The starting design was an 89-residue minibinder that laid two helices against the nitrogen fixation protein NifU from Desulfoluna, or possibly one domain of it.

Target sequence: MDHHEQNFLEQHSDEYIEMAYSYERLERVENPDGYGKRVGDCGDTVEMFLTIEEETIKHVSIQIDGCMNTIACANTVASMTEGRSLDEAWEVTPEKVAGYLKTLEEDHFHCAELSVGAFFLALNDHRQKTRNGWKKTYTH

Starting design: NEIEEELEERARELYKELEEVRKIVREELQIIDKEQEKNGGGIDEEEYRKLRKQVIERFKDQFEDLRKEIREVKKELKEIRRRKRRRRQ

In silico complex, binder last:
């Protein structure tokens, strides 16, 4: 009997299992209100697609090429930030992601860093689009 | 005890099924991703998104049902083991 099979469900929190085995957010969105992509040293890739209305994050879609730890972390970032204002969304941290999941092992903390990083890139992309959309005609 | 052993066996069966579904979804998504990356862009972007979404939607309810059953089995196991520890104290 494989000890890993017998112990996997007991070694992981309900929160980790829910986030690691949720695929509903894994969709690419055309013309997102903010887009971010980050590639980790291990080759894992996280893409974030933000839907934003009235300075509030309405939905976070993700696309991931990576392990289940990366899927769990990215889903957690999305879950923590949906329904939040843009100002509040900047408060997400890799430590808060890992804390929510409870059973993310220390050698996989970089998955939380990658996911938060991709999310921050998406927030910056939105900020730049908003600024550029009304400033581009004044170039003197 | 026999109830605890039955729950442990059920948990192993649920984990195997969860991993089988995950592997199927991962394999189907990989096929679609490889088609997108072929010379000249393979399939167009709209079709790529549609194909991936169809795969994910096909298995969505099965994932939700499995996660719910796993949560209930884990809860029952924790209660049985907690009661055993209290009796020993």
């Amino acid at each position: 009997m494989d000890h890993h099979e017998q112990n996997f469900l007991e070694q992981h929190s309900d929160e980790y299992i829910e986030m690691a085995y949720s695929y509903e957010r894994l969709e690419r969105v055309e013309n997102p209100d903010g887009y971010g992509k980050r590639v980790g040293d291990c080759g894992d890739t996280v893409e974030m697609f933000l839907t934003i209305e009235e300075e509030t994050i309405k939905h976070v879609s993700i696309q991931i090429d990576g392990c289940m730890n990366t899927i769990a972390c990215a889903n957690t970032v999305a879950s923590m930030t949906e329904g939040r204002s843009l100002d509040e969304a900047w408060e997400v941290t890799p430590e808060k992601v890992a804390g929510y999941l409870k059973t993310l092992e220390e050698d996989h903390f970089h998955c939380a860093e990658l996911s938060v990083g991709a999310f921050f890139l998406a927030l910056n992309d939105h900020r730049q689009k908003t600024r550029n959309g009304w400033k581009k005609t004044y170039t003197h | 005890n026999e109830i605890e052993e039955e729950l442990e066996e059920r948990a192993r069966e649920l984990y195997k099924e969860l991993e089988e579904v995950r592997k199927i979804v991962r394999e189907e998504l990989q096929i679609i991703d490889k088609e997108q990356e072929k010379n000249g862009g393979g399939i167009d972007e709209e079709e790529y998104r549609k194909l991936r979404k169809q795969v994910i939607e096909r298995f969505k309810d099965q994932f939700e049902d499995l996660r719910k059953e796993i949560r209930e089995v884990k809860k029952e196991l924790k209660e049985i083991r907690r009661r055993k520890r209290r009796r020993r104290q």

Nothing here was measured; every structure and every effect on binding was computed.

From helix 1, L18, E19 and R22 gathered around target Y21, while F63 on helix 2 lay against target Y21 and Y23. Binder Y15, I70 and K74 surrounded target L9. Helix 2 also formed salt bridges, including K74 to target D14 and R81 to target E10. Each step altered the best design so far, called the incumbent.

The first variant, R52N+F59Y, was predicted to be roughly affinity-preserving. On helix 2, R52 had only grazed target L26 and Q63, whereas asparagine hydrogen-bonded to the L26 backbone. Neither ring at position 59 made steady contact. Binder R49 lost its salt bridge to target E30, so gains and losses may have cancelled. The starting design remained the incumbent.

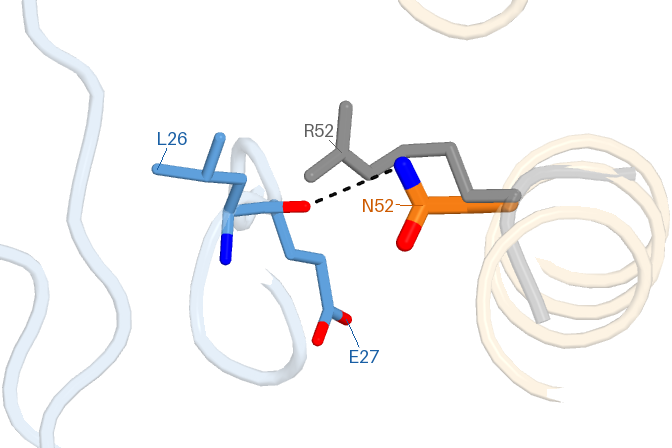
R52N near target L26 and E27, with the old binder overlaid on the new pose (old side chain gray, new orange, target residues blue). Here and below, any dashes link polar atoms that lie close in one sampled model; a bond that most other predictions lack is treated as absent in the text.

The modelled grip of K16Q+L77N+R81V on the target loosened sharply. Binder Q16 gave up a faint contact with target E5, and N77 settled against target L9, from which binder Y15 and I70 withdrew. Valine could not replace the salt bridge from R81 to target E10, a plausible cost, though not one tested alone.

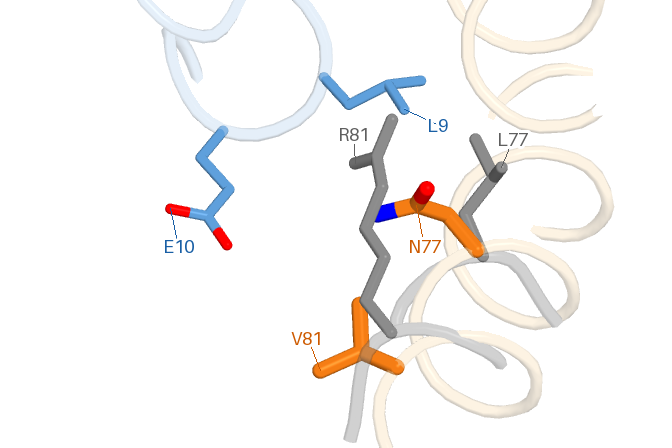
L77N and R81V near target L9 and E10.

The R22F+L29K variant was expected to lose much of the incumbent's affinity. On helix 1, R22 had rested against target Y21 and M68, while L29 had no steady partner. The variant could not be placed reliably on the target, so its contacts offered no explanation.

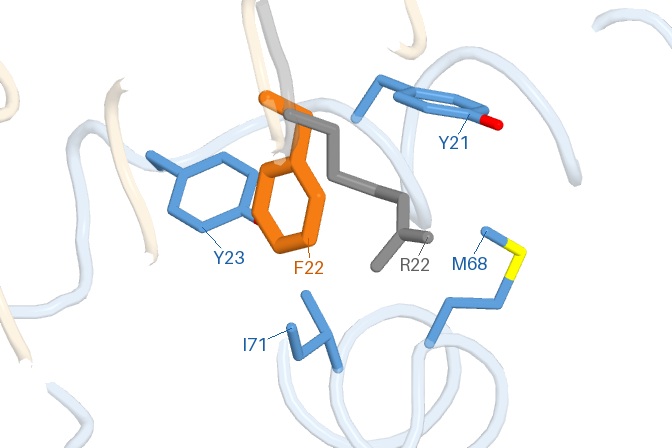
R22F overlaid on the earlier pose, with target Y21, Y23, M68 and I71.

After K74Y+R81N, the predicted affinity was far lower. Binder K74 had hydrogen-bonded to the backbone of target L9 and H12 and paired with D14, while R81 had paired with target E10. No dependable pose emerged, but removing both positive charges probably left helix 2 poorly matched to this acidic stretch.

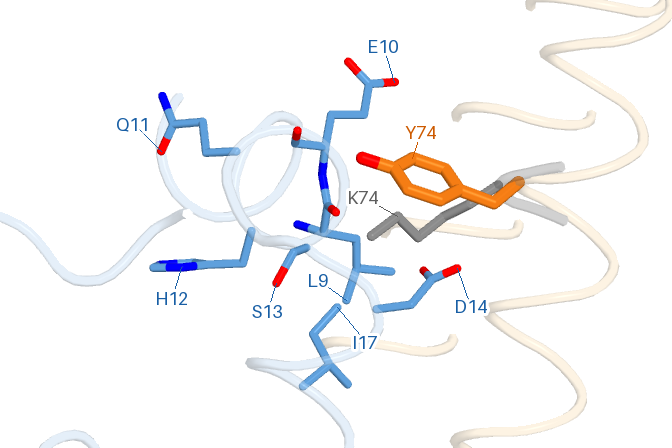
K74Y overlaid on the earlier pose, with target L9 through D14 and I17.

Introducing R12L+Y15H+F63Q greatly lowered the computed affinity and left the binding mode uncertain. Binder R12 had touched target M1 and Q6, Y15 had covered target E5, F8 and L9, and F63 had met target Y21 and Y23. Trading that phenyl ring for a polar amide may have hurt, but the three effects could not be separated.

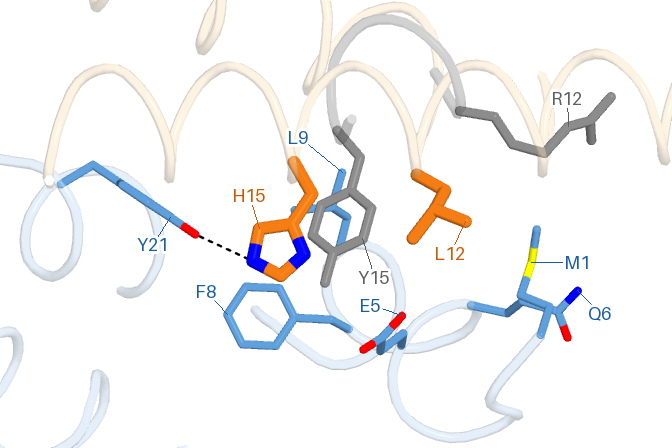
Y15H and R12L near target M1, E5, Q6, F8, L9 and Y21.

With A11L+Y15H+R52N in place, the binder was predicted to outbind the incumbent. Binder A11 had scarcely reached target L9; the longer leucine packed against both L9 and E10. H15 retained contact with target F8 and L9, and N52 again bonded to the backbone of target L26. Added nonpolar packing at position 11 was an attractive explanation, although no variant isolated it. All three substitutions were carried forward.

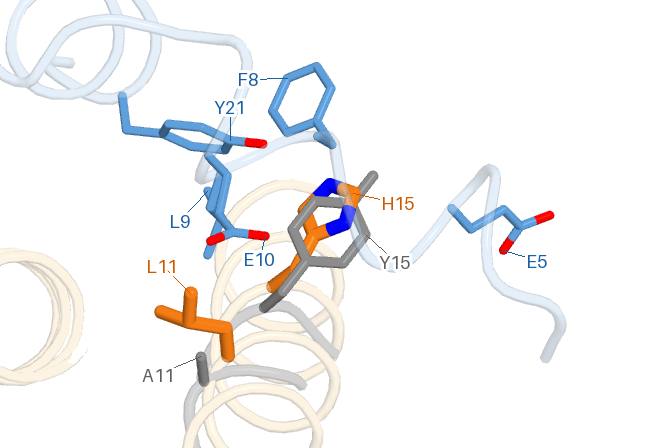
Y15H and A11L near target E5, F8, L9, E10 and Y21.

Variant L14Y+R67T+K74D was computed to be strongly affinity-lowering, and its placement was unresolved. Binder L14 had merely brushed target L9, but R67 had lain against target E18 and bonded to the Y21 backbone. Aspartate at 74 could not donate lysine's hydrogen bonds and would presumably repel target D14.

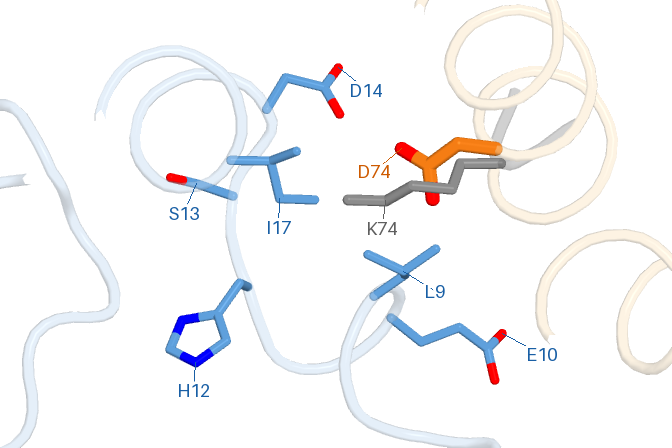
K74D overlaid on the earlier pose, with target L9, E10, H12, S13, D14 and I17.

The predicted grip of L11F+R67I loosened. Phenylalanine kept leucine's partners, target L9 and E10. Isoleucine at 67, whose side chain cannot donate a hydrogen bond, lost the link to the backbone of target Y21 and only skimmed I17 and E18. That seemed the likelier cause, though binder K74 also stopped packing against target L9.

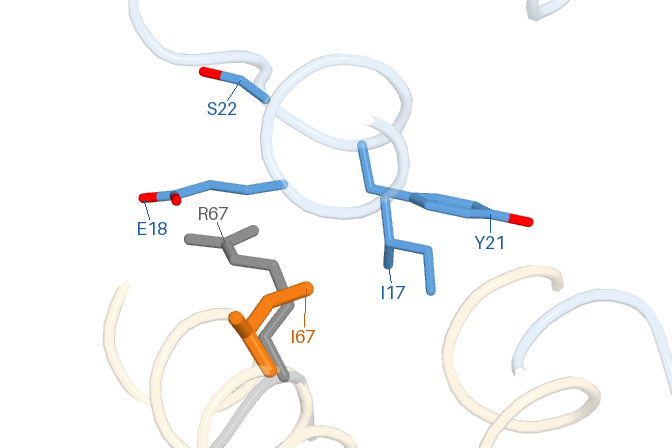
R67I near target I17, E18, Y21 and S22.

The R67S+R71Q variant was expected to lose a great deal of affinity. These arginines, a turn apart on helix 2, had lain against target E18 and D14 respectively. Shorter, neutral side chains probably lacked the reach and charge for that acidic surface, although there was no trustworthy pose to confirm it.

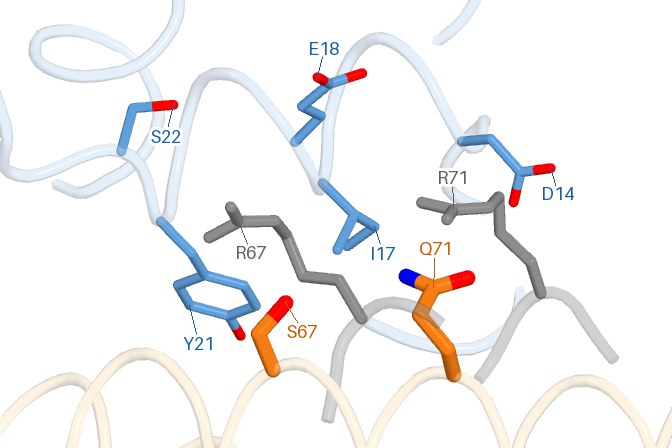
R67S and R71Q near target D14, I17, E18, Y21 and S22.

After L29I+I56V+F63I, the modelled affinity was much lower, and the binder found no definite position. In the incumbent, L29 had contacted target L26, I56 target E24, and F63 target Y21 and Y23. All three replacements were still hydrophobic, suggesting that size and shape mattered here, or that extra beta-branching strained the helices.

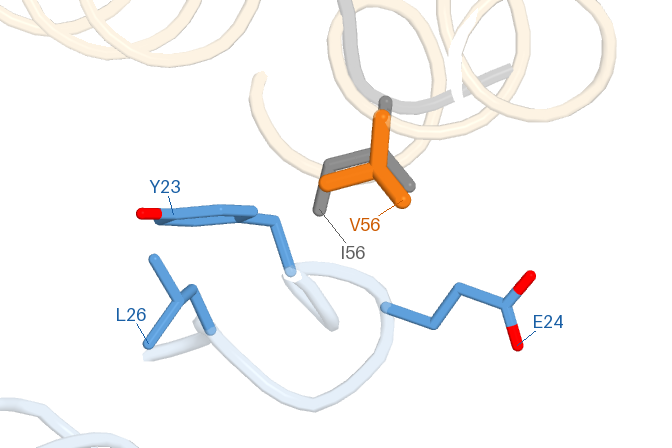
I56V overlaid on the earlier pose, with target Y23, E24 and L26.

Introducing E8N+E19I+F63Y steeply lowered the predicted affinity. Replacing binder E8 removed a negative charge close to target E10, which should have been welcome. However, isoleucine at 19 could not keep the hydrogen bond to target Y21, and tyrosine at 63 added a hydroxyl where the ring had met target Y21 and Y23. Without a reliable pose, either remained a possible cause.

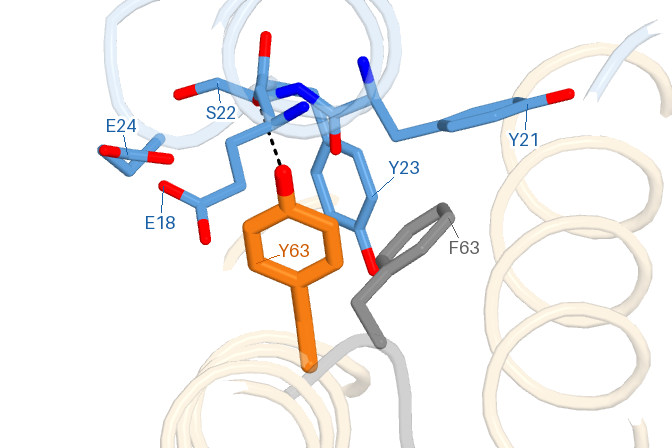
F63Y near target E18, Y21, S22, Y23 and E24.

With R71G+R81K in place, the binder was computed to fall far short of the incumbent, and no clear arrangement emerged. Glycine removed the side chain that had touched target D14 and may have destabilized helix 2. Lysine kept the charge that had paired with target E10, but whether it could stand in for arginine stayed unknown.

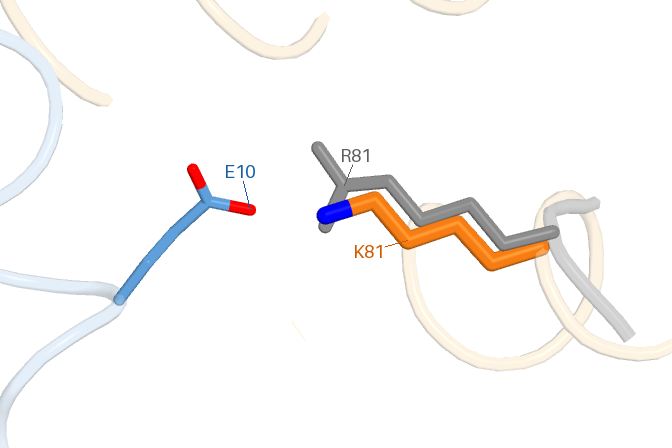
R81K overlaid on the earlier pose, with target E10.

Variant L11M+R81I was predicted to be affinity-lowering. Methionine packed against target L9 and E10 as leucine had, whereas isoleucine at 81 lost the salt bridge to target E10 and found no other partner. The contacts thus pointed to the missing charge, in keeping with the earlier variants carrying valine or asparagine there.

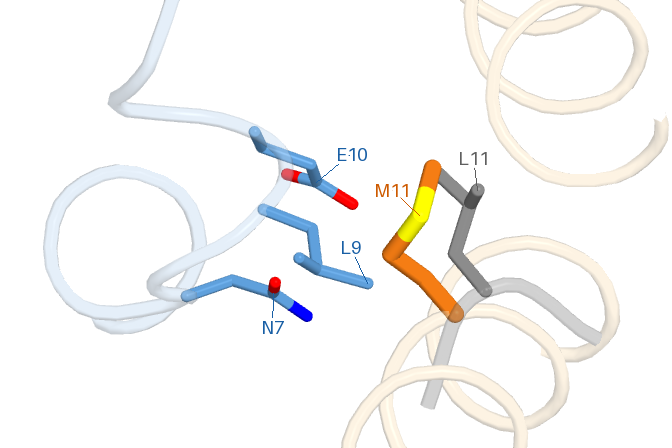
L11M near target N7, L9 and E10.

The computed grip of L11M+R12F+Y48D slackened greatly. Binder M11 held target L9 but not E10, and F12 retained contact with target Q6. On helix 2, Y48 had packed against target R28 and hydrogen-bonded to its backbone and to target Q63. The short aspartate did none of this, which probably accounted for part of the loss.

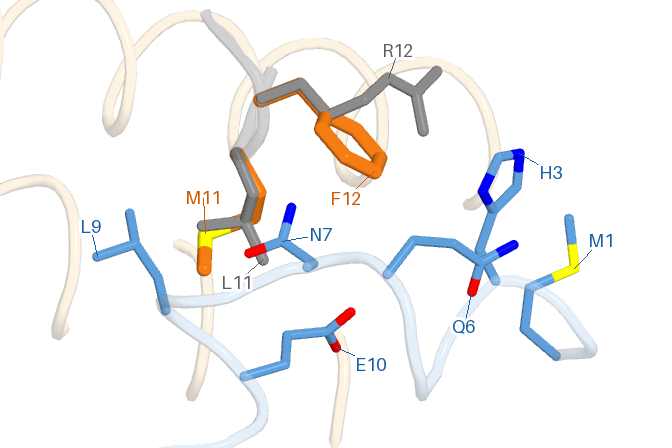
L11M and R12F near target M1, H3, Q6, N7, L9 and E10.

The R22F+E45Y variant was expected to gain affinity. Like arginine, F22 lay against target Y21 and Y23, but it exchanged target M68 for I71, bringing an uncharged ring to a largely nonpolar patch. Y45 kept the hydrogen bond to the backbone of target E30, removed the like charge beside it and added packing against target V29. Elsewhere, binder D33 paired with target R28, and I56 and F59 made backbone hydrogen bonds to target Y23. Both substitutions entered the incumbent, their separate shares unknown. The earlier loss with R22F therefore probably reflected L29K or the different background.

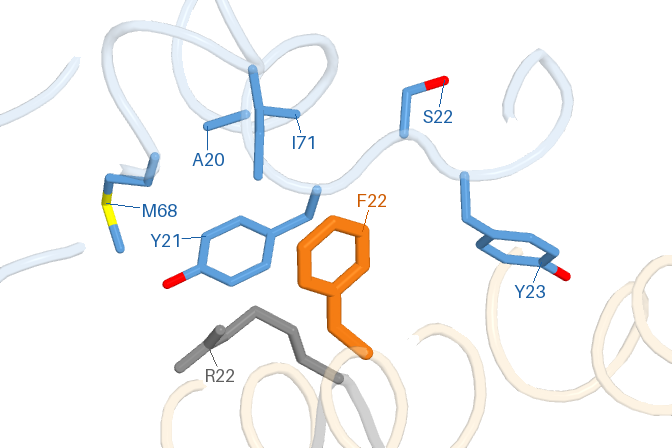
R22F near target A20, Y21, S22, Y23, M68 and I71.

After L18R+D33R, the predicted affinity was far lower. On helix 1, a charge replaced the leucine that had rested on target Y21, and the aspartate paired with target R28 became positive. The variant could not be positioned with confidence, but a buried charge and repulsion were both plausible penalties.

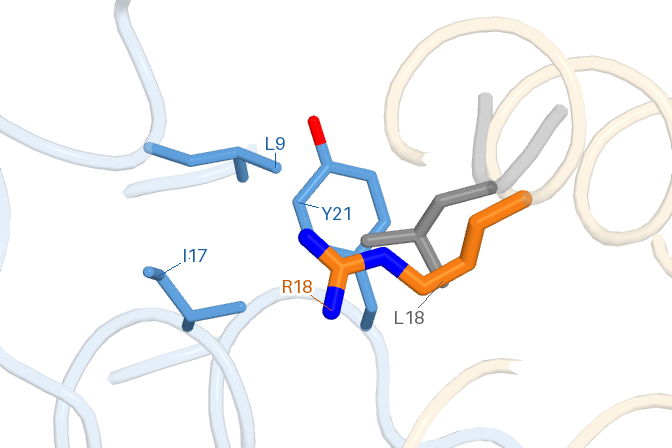
L18R overlaid on the earlier pose, with target L9, I17 and Y21.

The best design overall carried A11L+Y15H+R22F+E45Y+R52N. It was predicted to bind far better than the start, through a confidently modelled interface.

Final design: NEIEEELEERLRELHKELEEVFKIVREELQIIDKEQEKNGGGIDYEEYRKLNKQVIERFKDQFEDLRKEIREVKKELKEIRRRKRRRRQ

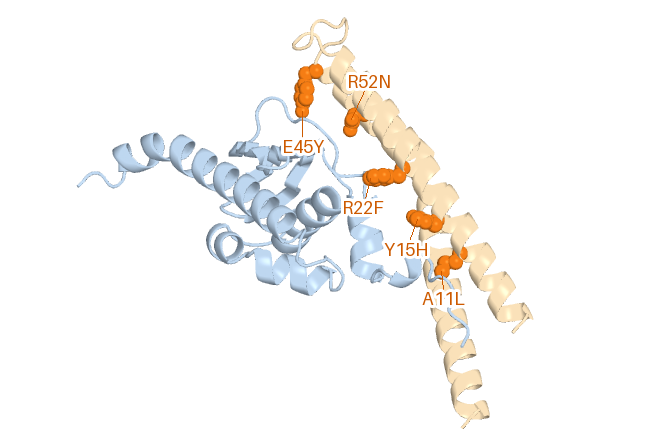
The final complex, with the target pale blue, the binder pale orange and side chains that differ from the start as orange spheres.

Against this target, the predictions favored a nonpolar center: binder L18, F22, V25 and F63 around target Y21 and Y23, L29 on target L26, and L11 and I70, alongside H15, on target L9. Toward one end they favored side chains able to hydrogen-bond to the target backbone, with Y45, Y48 and N52 reaching target E30, R28 and L26, and an acidic D33 opposite target R28. Toward the other they favored long, basic side chains at binder positions 67, 71, 74 and 81, along the acidic stretch formed by target E10, D14 and E18, although R67 was not among the final design's steady contacts.

The predictions disfavored variants that neutralized or reversed those charges, put a charge at binder position 18 or 29, or replaced binder Y48 or F63. Because substitutions always came in groups, each preference for a single position remained an inference.